# A nanobody against a Weissella GNAT acetyltransferase

A loop alanine gives this site its character: although its side chain is tiny, its backbone hydrogen-bonds to both CDR2 and the framework of the starting nanobody. Nearby lie a hydrophobic patch and an acidic helix. The target is a GNAT-family acetyltransferase from Weissella. All structures and binding effects described here are predicted by computation, and none has been measured.

Target sequence: MEVFVRPADRQDAVKLMGLLFQLQDESSTFMIAQDPETIEATDEADNIDILQTTTNNIMLVSATEEGQLVGLASAAAKPGQPRVAEIGVAVLADYQGNGLAQAMISEILNWAITFSSVNQLVLTVQTINEIAIHIYEKMGFKRIAGSESEIMNSDQKLVPAFDMAWTVND

Starting nanobody: EVQLVESGGGLVQAGGSLRLSCVASGIKISKSNMAWYRQPPGNERDWVATIIFLLGQYADSVKGRFTVSRDNAKNTLYLQMNSLEPEDTATYYCWDDTNGIWGQGTLVTVSS

A model of the two together, with the target as the first chain:
């Protein structure tokens, strides 16, 4: 048992910032939205606490037994759609292929059913990513017709993508 | 009293770039849910981008072209707009969701 999935907490703020910097070098799923030189760890710890008091947002981390953060998943509600949350998930390249992304998404599904105020989860997946699409379909996600778009990949190129939805309660 | 003041709007040709700023006073933006909205001429105000935790969320119409960011030392929210299209023409507003406060807006006009 080397890696655990758990909610992020305020004590994770510094390690989570480090994880995000490393993840954005490997993928575009989580892009840091502020100047790194102006990030204040205590403010971001407070922001984690605030996020975790909501009923329509959650942030999970994957952590080793030694306390290293190796993956991040979130469900975050869009403004004007408080019952719909968008899933983001990323795992450090060295830890991919071990089912961590699926484990974190499964925990988000459990949170959605058990604790949340959301009734739908949405994720975006690259059209070429047949493995991920298959996993999400197996978990009960369904492609949203007409959701085709382009997203930035890790090579800074726009690639085809679409959205998939999972509905709470049925 | 809380005030949000946007700037950086103007006229730009299609394909061009602009950077909008929103300077906040009376609040600490690091502790607020901050967002950008826009109102195209003759239309309703539409959500553009939000910062939640360290991360940006974007409307589908601007993903890959727009980047929201903040500088906590300057108490300023930014919107970097690249690859601008005529459909991006609008008045852009800074929004503090925590306190329910709008800025005055800054006009962006994208010509073909």
């Amino acid at each position: 048992m080397e890696v655990f999935v758990r909610p992020a907490d305020r004590q994770d703020a510094v390690k989570l910032m480090g994880l995000l910097f490393q993840l954005q070098d490997e993928s575009s799923t989580f892009m840091i939205a502020q100047d790194p030189e102006t990030i204040e760890a205590t403010d971001e710890a407070d922001n984690i606490d605030i996020l975790q008091t909501t009923t329509n947002n959650i942030m999970l981390v994957s952590a080793t037994e030694e306390g290293q953060l190796v993956g991040l998943a979130s469900a975050a509600a869009k403004p004007g759609q408080p019952r719909v949350a968008e899933i983001g998930v990323a795992v450090l390249a060295d830890y991919q292929g071990n089912g961590l992304a699926q484990a974190m998404i499964s925990e988000i599904l459990n949170w959605a059913i058990t604790f949340s105020s959301v009734n739908q989860l949405v994720l975006t997946v690259q059209t070429i990513n047949e493995i991920a699409i298959h996993i999400y379909e197996k978990m009960g996600f369904k492609r949203i017709a007409g959701s085709e778009s382009e997203i930035m990949n890790s090579d800074q190129k726009l690639v085809p993508a679409f959205d998939m939805a999972w509905t709470v309660n049925d | 009293e809380v005030q949000l003041v946007e700037s950086g709007g103007g006229l730009v040709q299609a394909g061009g770039s602009l950077r909008l700023s929103c300077v906040a006073s009376g609040i600490k933006i690091s502790k607020s849910n901050m967002a950008w909205y826009r109102q195209p001429p003759g239309n309703e105000r539409d959500w553009v981008a939000t910062i939640i935790f360290l991360l940006g969320q974007y409307a589908d119409s601007v993903k890959g072209r727009f980047t929201v960011s903040r500088d906590n030392a300057k108490n300023t929210l930014y919107l970097q707009m690249n690859s601008l299209e005529p459909e991006d023409t609008a008045t852009y507003y800074c929004w503090d969701d925590t306190n329910g406060i709008w800025g005055q807006g800054t006009l962006v006009t994208v010509s073909s």

Numbering runs sequentially along each chain, with no antibody scheme. Each design is built on, and compared with, the best so far, called the parent sequence.

## CDR2 and its CDR1 neighbours

The first replacement is L54N in CDR2, where leucine packs against target L20, Q34, I39 and E44 and shares a backbone hydrogen bond with that alanine, A33. The modelled interaction gets stronger, and this becomes the parent sequence. Asparagine keeps the L20 and A33 contacts and hydrogen-bonds to Q34 and E44, so its amide probably suits these polar neighbours better.

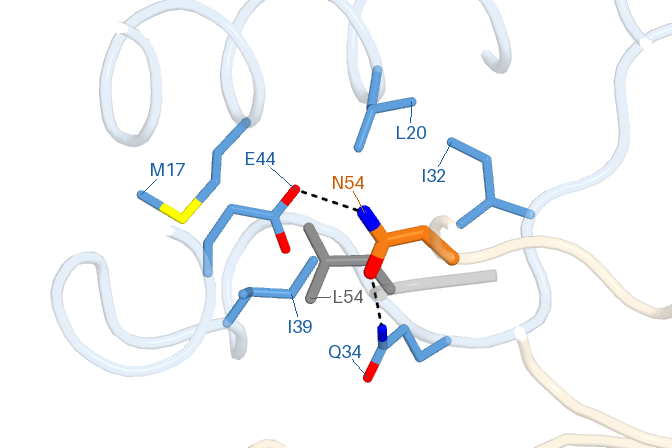
L54N beside target L20, Q34 and E44, with the old side chain gray, the new one orange and target residues blue. Throughout, dashed lines are the polar contacts of just the one model drawn; some don't hold up in repeat predictions, and the text doesn't count them.

I52L alters a CDR2 residue resting on target L51 and A76. This weakens the modelled interaction, and the design is dropped. No reliable pose emerges, though isoleucine's branch near the backbone may help shape the loop.

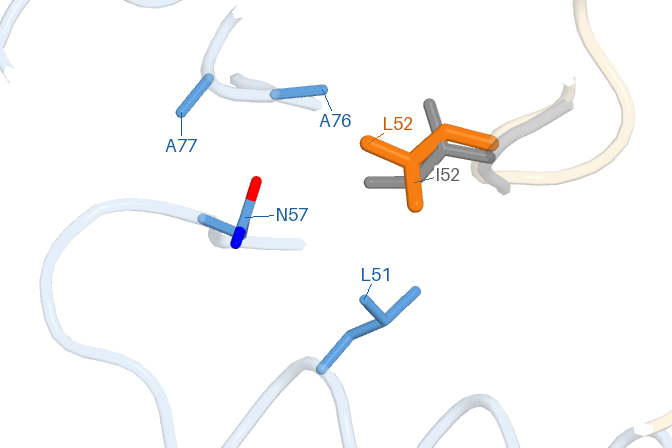
I52L near target L51 and A76.

K28I/I52N/L55M replaces a CDR1 lysine paired with target E40, the same isoleucine, and a CDR2 leucine lying on target F30. The modelled interaction gets much weaker, so none is kept. Losing a salt bridge or putting an amide against nonpolar residues could each hurt, but the pose is uncertain and the effects cannot be separated.

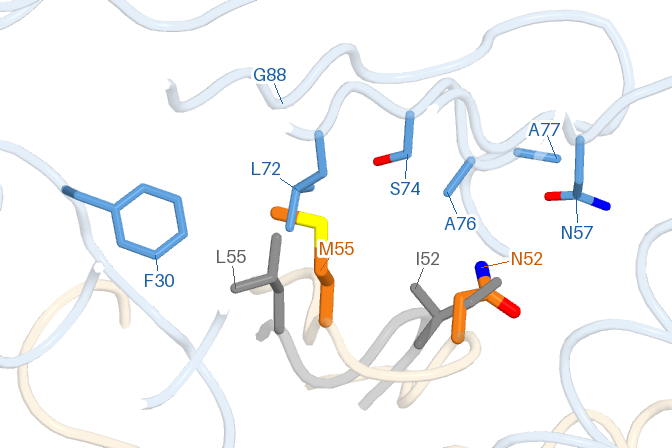
I52N and L55M near target F30, N57 and A76.

In CDR1, S30L removes a serine that hydrogen-bonds to target D43 and, through backbone, to N47. The modelled interaction is far weaker and the serine stays. The model settles on no clear pose; leucine may be too bulky this close to the helix.

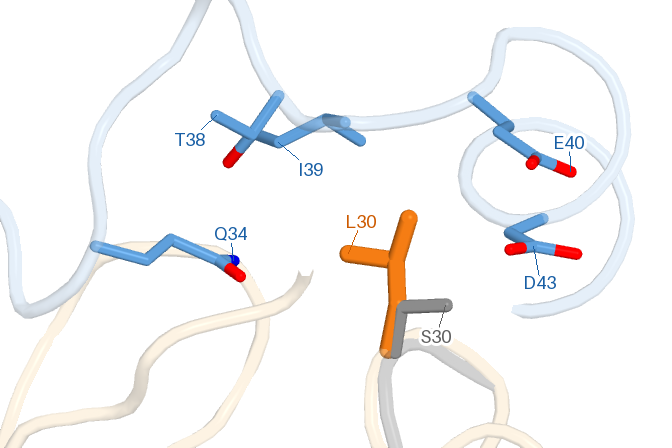
S30L laid onto the parent's pose, near target E40 and D43.

N54Y exchanges the asparagine bonded to target Q34 and E44 for an aromatic ring. The modelled interaction strengthens, giving a new parent sequence. Tyrosine gives up those side-chain bonds in this model but retains L20 and A33 and reaches target M59. Fuller coverage of the hydrophobic patch is the likely benefit.

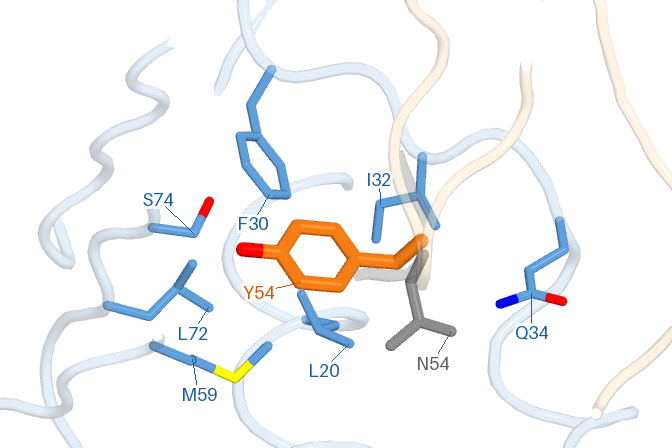
N54Y among target L20, Q34 and M59.

S30N/I52L/L55P changes the serine at target D43 and N47, the isoleucine on A76, and a leucine that only grazes F30 and its neighbours. The modelled interaction is about the same, and the parent sequence stands. The nanobody docks differently: its N30 bonds to target D46, its L52 meets N47, I50, L51 and N57, and its P55 lies on I32. The result therefore says little about these replacements in the original pose.

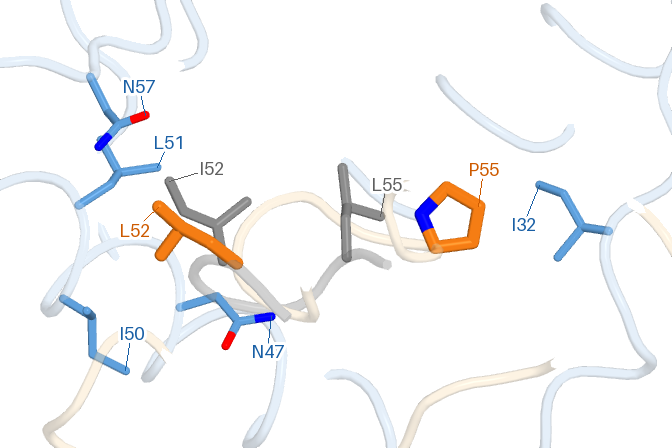
I52L and L55P near target I32, I50 and L51, with the old binder laid onto the new pose.

F53M replaces a CDR2 ring that packs on target L51 and M59, with a backbone hydrogen bond to Q34. A stronger modelled interaction makes this the parent sequence. Methionine keeps both packing partners and adds N57, I58, S74 and A76, although binder S30 loses its bond to target D43. A flexible chain probably follows the strand surface better than a rigid ring.

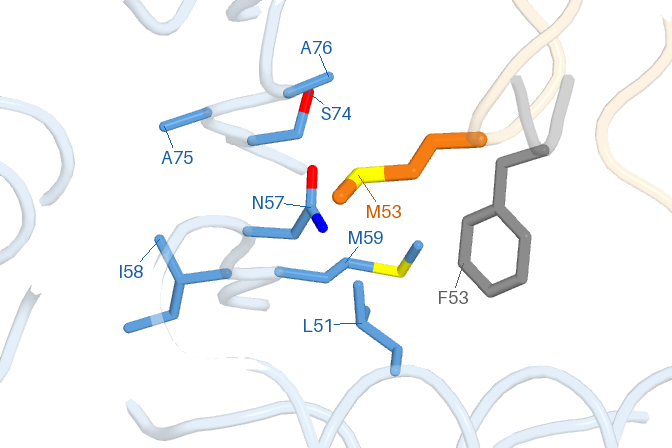
F53M against target L51, I58, M59 and A76.

## CDR1 on the acidic helix

K31R lengthens a basic residue that touches target D43 and forms a salt bridge with D46. The modelled interaction hardly changes, so lysine remains. Arginine packs against and pairs with both aspartates, but these apparently exposed contacts may add little to what lysine already supplies.

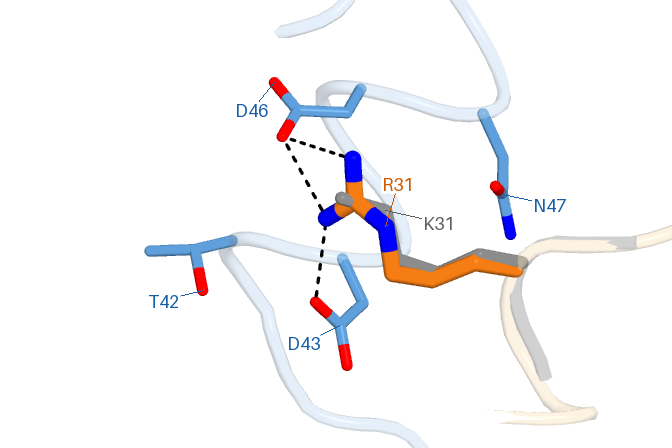
K31R facing target D43 and D46.

S30T adds a methyl group to the serine, now linked to target N47 through backbone alone. The modelled interaction weakens sharply and the design is set aside. Threonine keeps that link and even restores the bond to D43, so the contacts do not explain the loss.

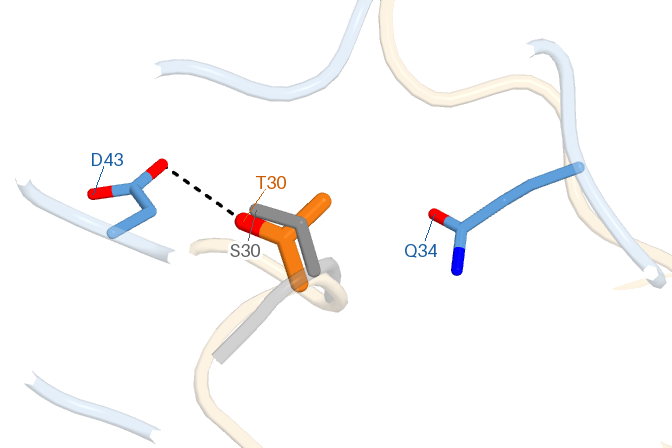
S30T near target Q34 and D43.

## CDR2 on the hydrophobic patch

In the current parent sequence, binder Y54 packs on target L20, I39, E44 and M59, keeps its A33 backbone bond, and also hydrogen-bonds to E44. With Y54T, the modelled interaction gets much weaker, and tyrosine is retained. No dependable pose is found; threonine is plausibly too short to cover the same surface.

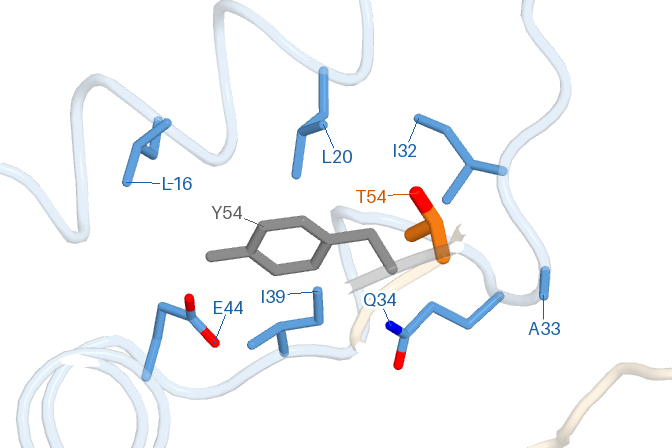
Y54T laid onto the parent's pose, near target L20, A33 and E44.

Y54F removes only the hydroxyl from the tyrosine bonded to target E44. The modelled interaction is weaker, leaving the parent sequence in place. Phenylalanine holds L20, M59 and A33 but trades I39 and E44 for I32 and L72, while binder M53 loses target L51 and N57. The hydroxyl probably helps position the ring and the loop around it.

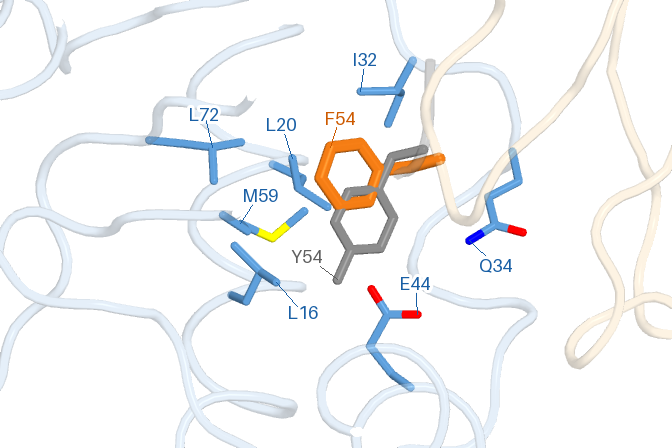
Y54F among target L20, I32, E44 and L72.

L55K puts a charge where leucine rests on target F30. The modelled interaction stays roughly level, and the replacement is not adopted. Lysine only brushes target M31, A33, S74, I87 and G88, suggesting that leucine was contributing little.

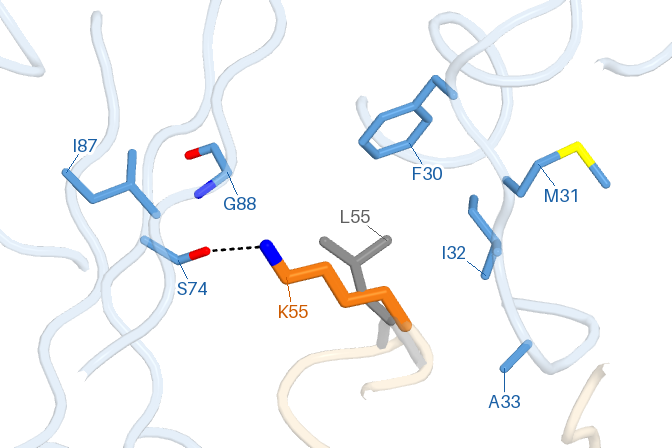
L55K near target F30, M31 and S74.

Y54Q substitutes an amide for the ring spanning target L20, I39, E44 and M59. The result is a far weaker modelled interaction, and the design is discarded. Its pose is unresolved. Asparagine improved on leucine here in an earlier background, so polarity alone is an unlikely cause; glutamine may lack both that short amide's geometry and the ring's breadth.

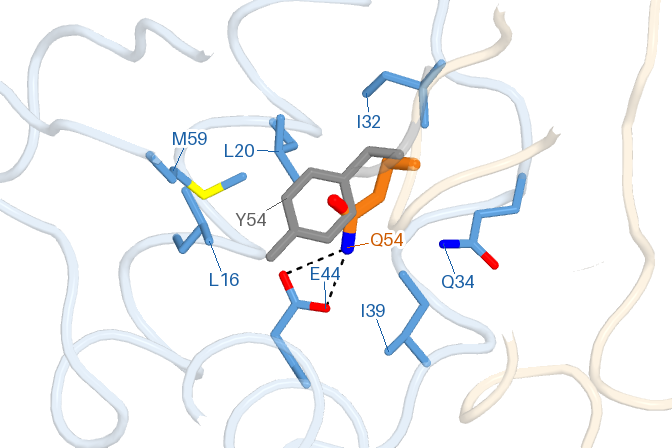
Y54Q near target L20, Q34 and E44.

## Across the CDR loops

K31R/L55F/G100K changes the lysine at target D43 and D46, the leucine on F30, and a CDR3 glycine with no lasting target contact. The modelled interaction gets stronger, and all three enter the parent sequence. Binder R31 pairs with both aspartates, F55 packs on target F30, I32 and L72, and K100 still makes no steady contact. Binder Q57 also gains a hydrogen bond to the backbone of target A77. Since K31R alone made little difference, broader hydrophobic packing is a plausible explanation, but no design separates L55F from its companions.

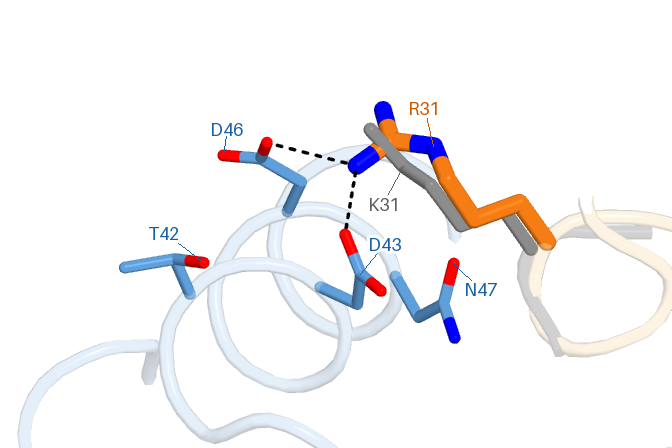
K31R, from the combined design, beside target D43 and D46.

R31Y/Y54K/Q57Y replaces the arginine paired with target D43 and D46, the tyrosine on the hydrophobic patch, and a CDR2 glutamine bonded to the backbone of target A76 and A77. The modelled interaction becomes much weaker, so the parent sequence is kept. No trustworthy pose results. Salt bridges, ring packing and hydrogen bonds are all put at risk, and no single replacement can be blamed.

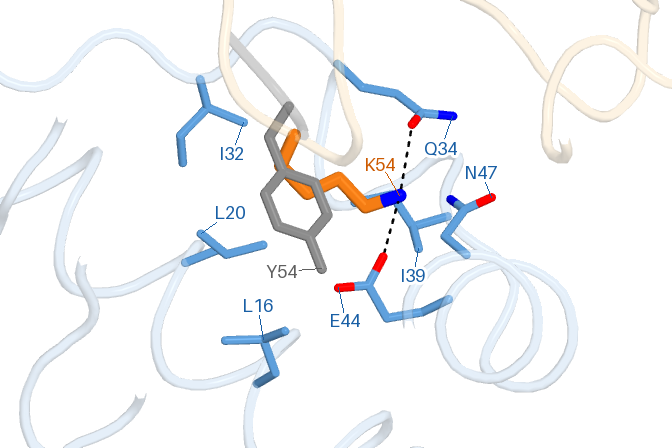
Y54K near target L20, I39 and E44.

## What the site favors

The best design carries K31R/F53M/L54Y/L55F/G100K. Its modelled interaction is much stronger than that of the starting nanobody, although confidence in the predicted interface is only moderate.

Final nanobody: EVQLVESGGGLVQAGGSLRLSCVASGIKISRSNMAWYRQPPGNERDWVATIIMYFGQYADSVKGRFTVSRDNAKNTLYLQMNSLEPEDTATYYCWDDTNKIWGQGTLVTVSS

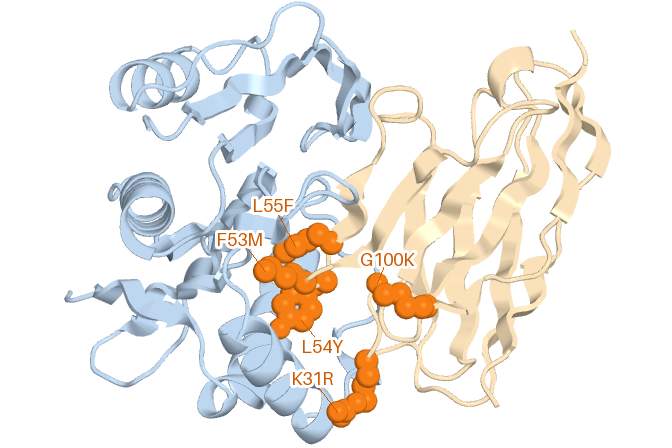
The final complex, with the target pale blue, the binder pale orange and side chains changed from the start as orange spheres.

The predictions favor an interface centred on CDR2. Binder position 54 does best with tyrosine, which covers target L20, I39 and M59 and hydrogen-bonds to E44. Position 53 prefers flexible methionine to phenylalanine against target L51 and the neighbouring strands. Isoleucine suits position 52, and phenylalanine at 55 fits against target F30, I32 and L72, though its own contribution is unproven. Binder Y54 and R70 hold the backbone of target A33, and binder Q57 holds that of A76 and A77; these bonds look worth preserving.

At the acidic helix, the models support a basic side chain at binder position 28, lysine or arginine at 31, and serine at 30. As single replacements, they argue against leucine or threonine at 30, leucine at 52, and threonine, glutamine or phenylalanine in place of the tyrosine at 54.